Mutating an antibody against a RelE/ParE family toxin

The surface this antibody covers is made of a helix, the aromatic and arginine-bearing loop that follows it, and the nearby N-terminus. It belongs to a type II toxin-antitoxin system RelE/ParE family toxin from an unclassified Azospirillum.

Target sequence: MKVRWADKALTEAYRIFAYILPDNPTAARAVYDAAFVTANTLVRFPYRYRDRGGGYRRVPVAHYDYCILYGVRQAVDGPYVSIESVRHAARRPQPR

Starting antibody Fv: VH: EVQLVESGGGLVQPGGSLRLSCAASGFTYSVTVAHWVRQAPGKGLEWVASIITYNGDTSYADSVKGRFTISADTSKNTAYLQMNSLRAEDTAVYYCAREVLKFIKSSGDYESNYLAYWGQGTLVTVSS VL: DIQMTQSPSSLSASVGDRVTITCRASQSVYNYLAWYQQKPGKAPKLLIYSASSLQSGVPSRFSGSRSGTDFTLTISSLQPEDFATYYCQQDLDIPLTFGQGTKVEIK

Backbone model:
């Protein structure tokens, strides 16, 4: 299944890179690259993560405390994975 | 060329354990999906488990959840299936299958080559 | 789970015959369907991927097509080496599911 990045998600990935870069350039590159490789695994079985409502799903960025929010959208030529957001995994408030 | 060789099959009593191995050679790709697919004697194909080698993400058939564990050692280019609490209905030839995620230069996209690579299988017999 | 219903379960045909095997998905799988050939004592071999794309090294007498949730494998001119069992498999989502198989016997 094709994987497409929304502009917001690309911007968020760059902001994470830029945030880490002054303190640890090696880690900044590694987190950035891991986000893209993790997104590319969604070429296979993008439905393996549960629908969290509104068609959005979440995959952990491998080896780091970030996650990718994505959905499966329909285009004229079939479904595709839309990468909607990249954010730190620990920042979501939990209901009760 | 790509080759997959399964090993570790044999005769085991119900409740016993076995560990299957699938050694791969000829792979040059960094991201693969390893699968185990089984076939009971005279029956069709049944998917058992998958692992995405990059992040260790695993999936299991309901019939084996909690009893079987798929793993991979990328340094050895080998996938494993740990089978615990074996039952008579687990008797089958176990195939290892692999797919790779390839970057397609013309589209700029990654694509799977599906279950294009298979081993020859290893027989597991669960009998009293 | 996505169920794959394959028919017929077996067929007999002569060398040179056109053979058609069908597979129906219980829900839309788009083009995420593969066809495999399995000979006795051997592992499955991928023939067709993405419903209609021919795998490298597979003879051009094999073809696949889709109409909605109905999929067809066609062998345009059956050869002696095409004695096998054929399986469809949906490739959209886990659990990956196979059809029950179609055994092709030569008369």
């Amino acid at each position: 299944m094709k994987v497409r990045w929304a502009d917001k998600a690309l911007t968020e990935a760059y902001r994470i890179f830029a945030y880490i870069l002054p303190d640890n350039p090696t880690a900044a590159r590694a987190v950035y690259d891991a986000a893209f490789v993790t997104a590319n695994t969604l070429v296979r079985f993008p439905y393996r993560y549960r629908d969290r409502g509104g068609g959005y799903r979440r995959v952990p960025v491998a080896h780091y405390d970030y996650c990718i929010l994505y959905g499966v959208r329909q285009a004229v030529d079939g479904p595709y994975v839309s990468i909607e957001s990249v954010r730190h995994a620990a920042r979501r408030p939990q209901p009760r | 060329e790509v080759q997959l060789v399964e090993s570790g099959g044999g005769l085991v009593q119900p409740g016993g354990s076995l560990r299957l191995s699938c050694a791969a050679s000829g792979f040059t790709y960094s991201v693969t999906v390893a699968h185990w697919v089984r076939q009971a004697p005279g029956k069709g194909l049944e998917w058992v488990a998958s692992i995405i080698t990059y992040n260790g993400d695993t999936s299991y058939a309901d019939s084996v959840k909690g009893r079987f564990t798929i793993s991979a050692d990328t340094s050895k280019n080998t996938a494993y299936l740990q089978m615990n609490s074996l039952r008579a209905e687990d008797t089958a030839v176990y195939y290892c299958a692999r797919e790779v995620l390839k970057f397609i230069k013309s589209s700029g996209d990654y694509e799977s080559n599906y279950l294009a690579y298979w081993g020859q299988g290893t027989l597991v017999t669960v009998s009293s | 789970d996505i169920q794959m219903t394959q028919s017929p379960s077996s067929l007999s045909a002569s060398v040179g015959d056109r053979v058609t095997i069908t597979c129906r998905a219980s829900q839309s799988v788009y083009n995420y369907l593969a066809w495999y050939q399995q000979k006795p004592g051997k592992a499955p071999k991928l023939l067709i991927y993405s419903a209609s794309s021919l795998q490298s090294g597979v003879p051009s007498r094999f073809s696949g097509s889709r109409s909605g949730t109905d999929f067809t494998l066609t062998i345009s001119s059956l050869q002696p080496e095409d004695f096998a069992t054929y399986y469809c498999q949906q490739d959209l989502d886990i659990p990956l599911t196979f059809g029950q198989g179609t055994k092709v016997e030569i008369k």

Antibody residues are marked HC (heavy chain) or LC (light chain) and numbered sequentially along each chain. Nothing here is measured in a lab: structures and outcomes alike are computed. Each design adds one mutation to the template, meaning the best design so far.

1. Does HC Y54V make the antibody attach better? Result: No, it is predicted to attach less well. The CDR-H2 tyrosine lies across target V37, T41 and A62, whereas valine reaches only V37. This patch appears to need a side chain large enough to span the helix and the neighbouring loop.

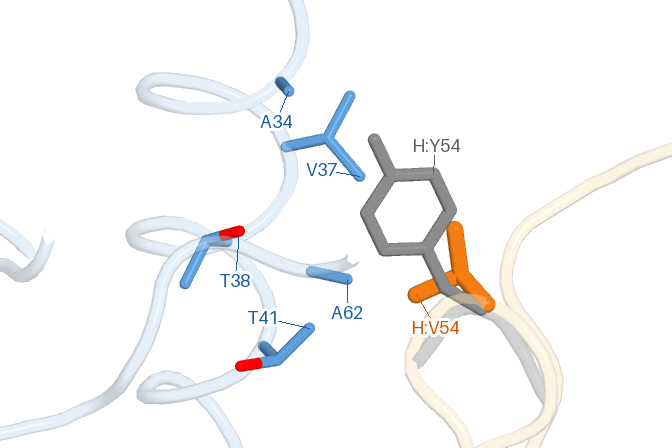
HC Y54V near target V37, T41 and A62, with the old side chain gray, the new one orange and target residues blue. These views use one predicted model apiece and draw its polar contacts as dashes; only those that persist from model to model count as bonds in the text.

2. Would LC D91A bind better or worse than the template? Result: Neither; the prediction is about the same. Alanine gives up the CDR-L3 salt bridge to target R44 but keeps the hydrogen bond made by the backbone. In this template the charge seems dispensable, perhaps because HC E99 also pairs with that arginine.

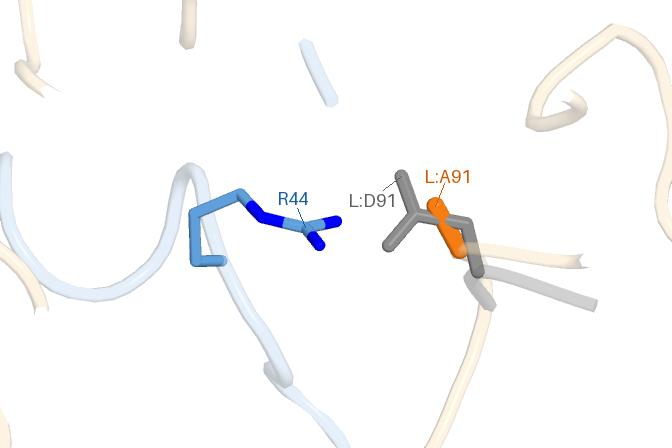
LC D91A beside target R44.

3. Is HC Y110F favourable or unfavourable for binding? Result: Unfavourable, in the model. The CDR-H3 tyrosine rests against target N40. Phenylalanine keeps that contact, touches target W5 and forms a backbone hydrogen bond with target V3. Other contacts rearrange, and the losses include HC H35 against target F45 and the hydrogen bond from LC Y30 to target Q74. These may outweigh the gains.

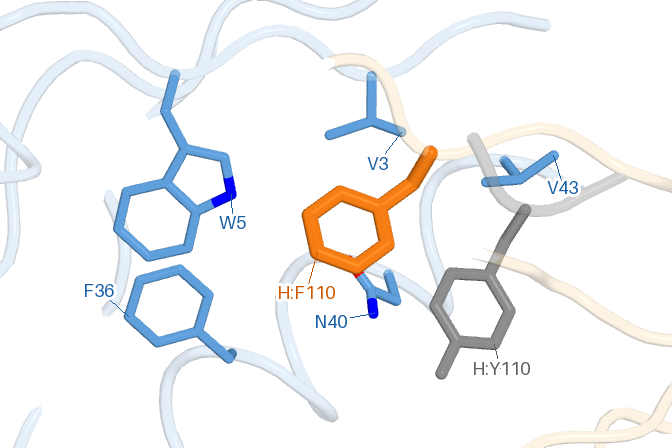
HC Y110F with target V3, W5 and N40.

4. Does the antibody hold on better after HC E99Q? Result: No, weaker attachment is predicted. Glutamine in this CDR-H3 position still touches target R44, but the salt bridge becomes a hydrogen bond, and HC S112 loses contact with the arginine. Since the two side chains have nearly the same shape, the negative charge is probably what matters.

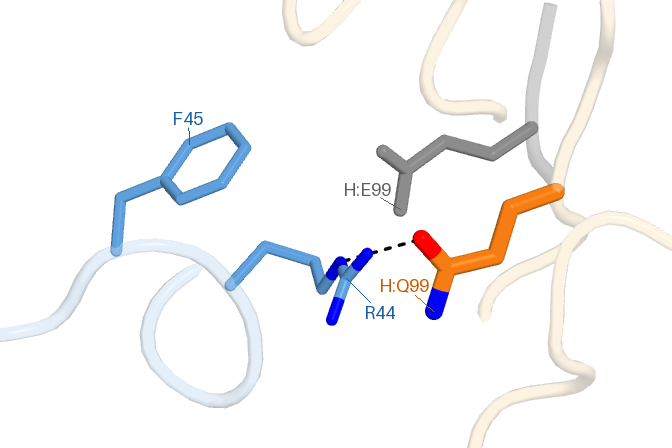
HC E99Q next to target R44 and F45.

5. How would HC D109N compare with the template? Result: It is predicted to bind better, and it becomes the new template. The CDR-H3 aspartate only grazes target K2 and V3. Asparagine settles against K2 and hydrogen bonds to the V3 backbone, while HC Y114 and LC D91 both gain packing with target R44. A neutral side chain may be easier to tuck against this strand than a charged one.

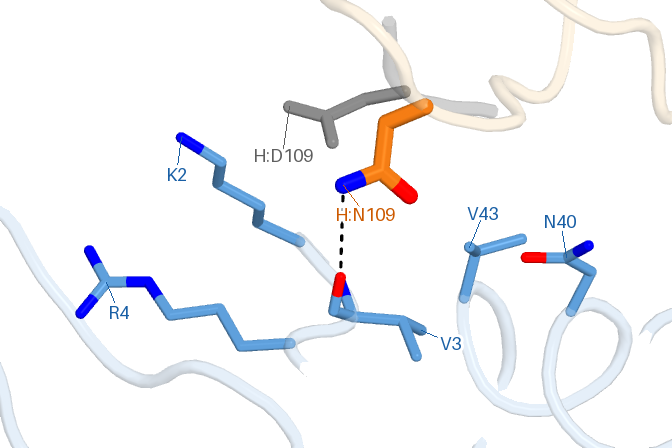
HC D109N alongside target K2 and V3.

6. With HC N109 in place, is LC D91A favourable or unfavourable? Result: Unfavourable, by prediction. Alanine again keeps only the backbone hydrogen bond to target R44, but this time it gives up packing as well as the salt bridge. HC Y114 also leaves the arginine, and LC L92 leaves target Y47. The aspartate seems to matter more now that R44 is more closely surrounded.

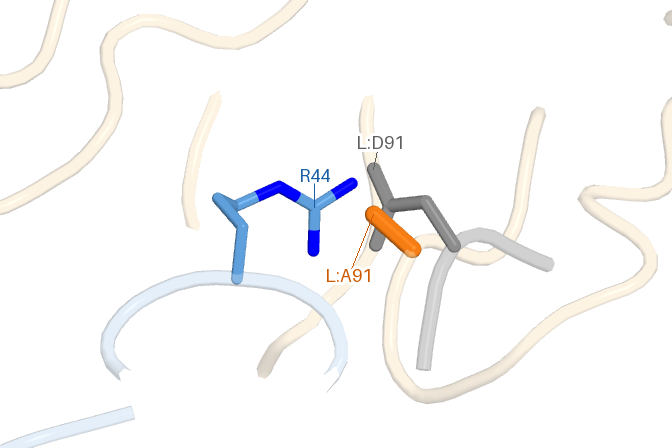
LC D91A and target R44.

7. Does LC L92W improve attachment? Result: No, predicted attachment is far weaker. The CDR-L3 leucine touches target Y47, and tryptophan extends this to target M1 and P79. However, HC Y114 and LC D91 lose their packing with target R44. The bulky ring may reach its extra partners at the cost of the fit around the arginine.

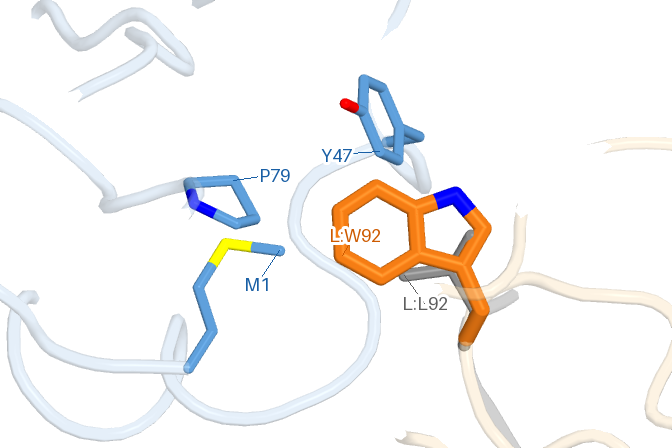
LC L92W among target M1, Y47 and P79.

8. Would HC D57L bind better or worse than the template? Result: Worse, according to the model. The CDR-H2 aspartate forms a salt bridge with target R48 and a hydrogen bond with target Y49. Leucine lies against both residues but can make neither bond, which suggests that hydrophobic contact is a poor substitute at this polar spot.

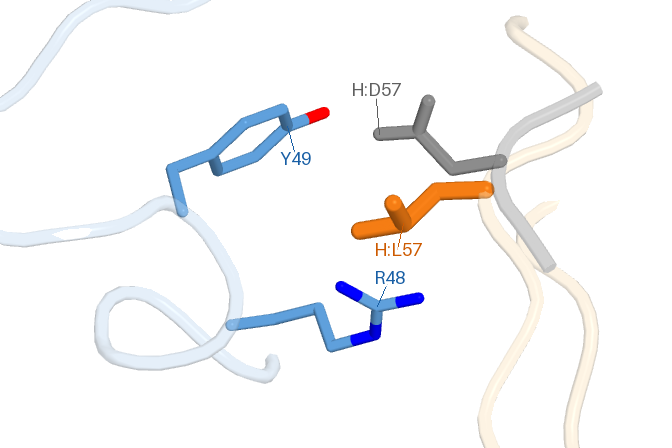
HC D57L facing target R48 and Y49.

9. Does HC L101Q help or hinder binding? Result: It is predicted to hinder it greatly. In CDR-H3, leucine and glutamine both touch target V43, though a polar amide is probably a poorer neighbour for valine. Elsewhere, LC Y32 loses its hydrogen bond to target M1 and HC Y114 leaves target R44, while a few other contacts form. The contacts alone do not explain so large a drop.

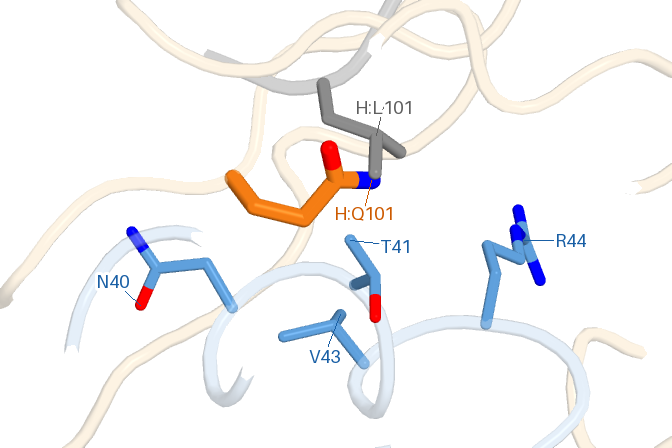
HC L101Q near target V43 and R44.

10. Is attachment any better after LC I94E? Result: No, the model has it much worse. Glutamate still touches target F45, as the CDR-L3 isoleucine does, but the antibody shifts on the target. HC H35 loses F45 and HC I52 loses target R48. Placing a charge against an aromatic ring in a hydrophobic cluster is the likely problem.

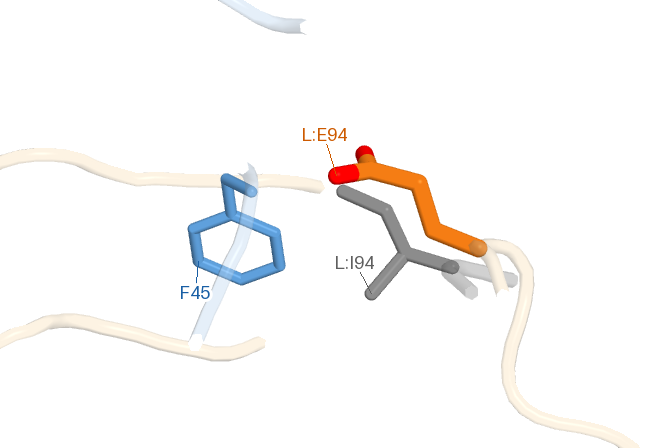
LC I94E at target F45, with the old binder overlaid on the new pose.

11. Would HC V33L bind better or worse than the template? Result: Neither; it is expected to bind about as well. The CDR-H1 valine just brushes target F45, while the longer leucine meets both F45 and target R44. HC Y114 and LC D91 lose their packing with R44, so the gains and losses may cancel.

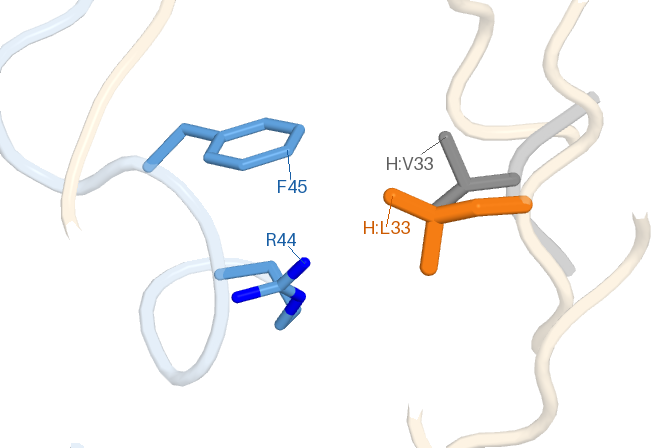
HC V33L beside target R44 and F45.

12. Is LC D91N favourable or unfavourable? Result: The computed effect is unfavourable. Asparagine keeps the backbone hydrogen bond to target R44 and adds one from its side chain, but the salt bridge and packing are gone. HC S112 and HC Y114 also lose the arginine. Together with design 6, this suggests that the current template benefits from the charge itself.

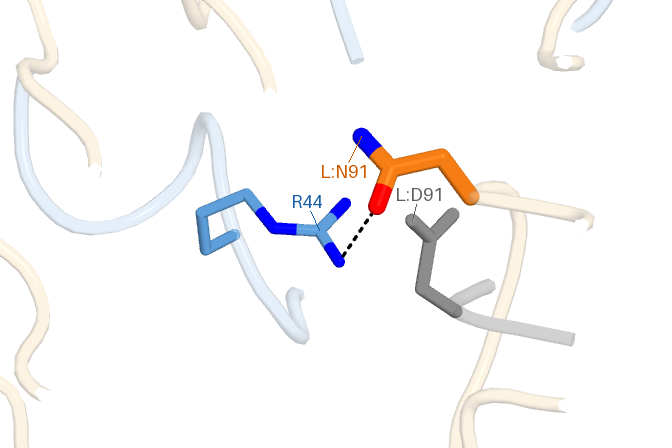
LC D91N with target R44.

13. Does HC N109S make the antibody attach better? Result: No, predicted attachment is about as before. Serine has no lasting contact with the target, so both the contact with target K2 and the hydrogen bond to target V3 disappear at little cost. The gain in design 5 may therefore owe more to removing aspartate than to the contacts asparagine makes.

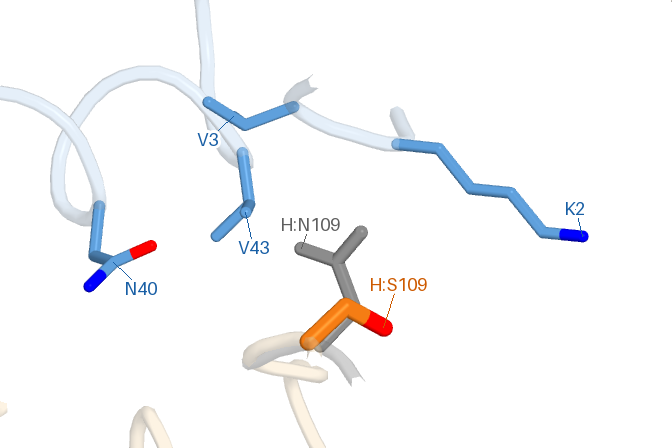
HC N109S near target K2 and V3.

14. Would HC E99Y bind better or worse than the template? Result: Far worse, in the prediction. Tyrosine removes the charge that pairs with target R44 and adds a large ring. The model cannot place this antibody reliably, so there are no new contacts to interpret. As with glutamine, the lost salt bridge is a likely cause, and crowding may add to it.

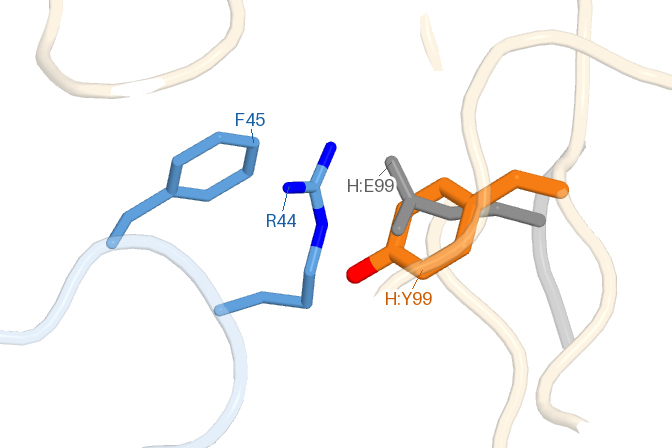
HC E99Y overlaid on the earlier design's pose, with target R44 and F45.

15. Does LC Y32V help or hinder binding? Result: It is modelled as a major hindrance. The CDR-L1 tyrosine lies against target M1 and hydrogen bonds to its backbone, whereas valine makes no consistent contact. HC S112, HC Y114 and LC D91 also lose packing with target R44. The tyrosine may both hold the N-terminus and support the residues around the arginine.

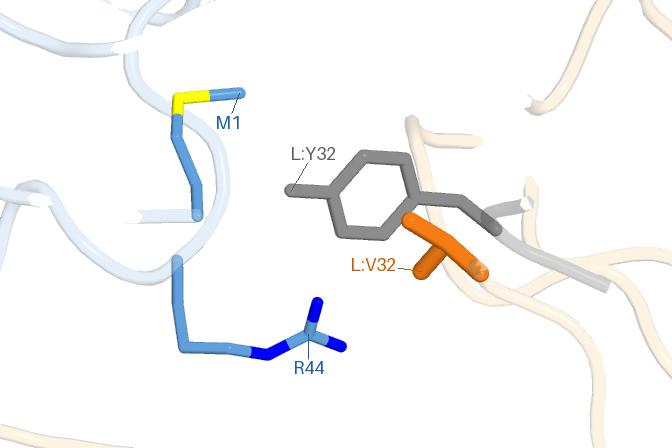
LC Y32V with target M1 and R44.

16. Does the antibody attach better after HC L101P? Result: No, it is expected to attach far less well. Proline keeps leucine's contact with target V43 and adds target N40, but the antibody moves, and HC H35 loses target F45 while HC I52 loses target R48. Proline's rigid backbone may reshape CDR-H3. Glutamine also touches V43 and fares poorly, so leucine probably contributes more than that one contact.

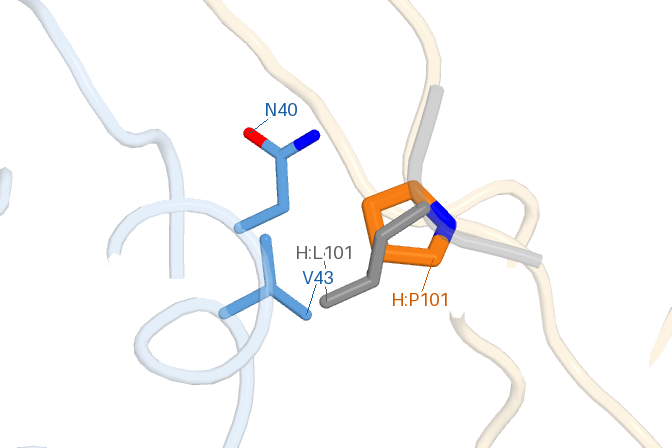
HC L101P near target N40 and V43, with the old binder overlaid on the new pose.

17. With HC N109 in place, would HC Y110F bind better or worse than the template? Result: It is predicted to bind better, and it is kept. Tyrosine touches only target N40. Phenylalanine nestles against target V37, N40 and V43, and its backbone hydrogen bonds to N40. HC F103 also reaches target F36, although HC Y54 loses target T41. The nonpolar ring seems to suit these valines, but it sits differently in design 3, so the benefit appears to depend on the neighbouring residue.

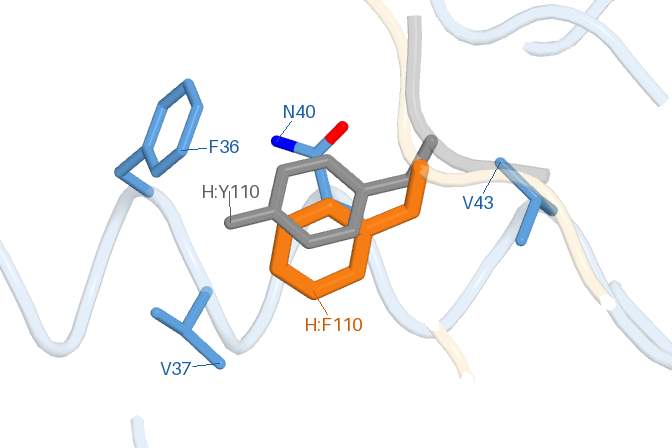
HC Y110F against target F36, V37, N40 and V43.

Design 17 is the best overall. It carries HC D109N and HC Y110F, has a confidently modelled interface, and is predicted to bind far better than the starting antibody.

Final sequence: VH: EVQLVESGGGLVQPGGSLRLSCAASGFTYSVTVAHWVRQAPGKGLEWVASIITYNGDTSYADSVKGRFTISADTSKNTAYLQMNSLRAEDTAVYYCAREVLKFIKSSGNFESNYLAYWGQGTLVTVSS VL: DIQMTQSPSSLSASVGDRVTITCRASQSVYNYLAWYQQKPGKAPKLLIYSASSLQSGVPSRFSGSRSGTDFTLTISSLQPEDFATYYCQQDLDIPLTFGQGTKVEIK

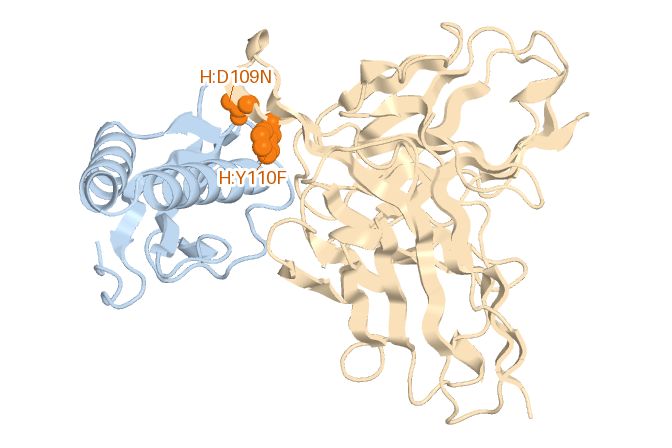
The final complex, with the target pale blue, the binder pale orange and the side chains that differ from the start as orange spheres.

What does this target want from a binder? The predictions favour acidic partners for its arginines: HC E99 and, in the improved template, LC D91 for target R44, and HC D57 for target R48. They favour hydrophobic company for target F45, which is met by LC I94, LC L96 and HC H35. Tyrosines suit HC 54, over target V37 and A62, and LC 32, at target M1.

Along the target's helix, the predictions favour leucine at HC 101, and phenylalanine at HC 110 once HC 109 is asparagine. HC 109 seems to prefer a small neutral polar residue, and HC 33 accepts valine or leucine. The changes to avoid are removing those acids, shrinking those tyrosines to valine, putting a charge at LC 94 or tryptophan at LC 92, and placing glutamine or proline at HC 101. Extra contacts alone do not ensure a better prediction, and a mutation can fare differently when the template changes.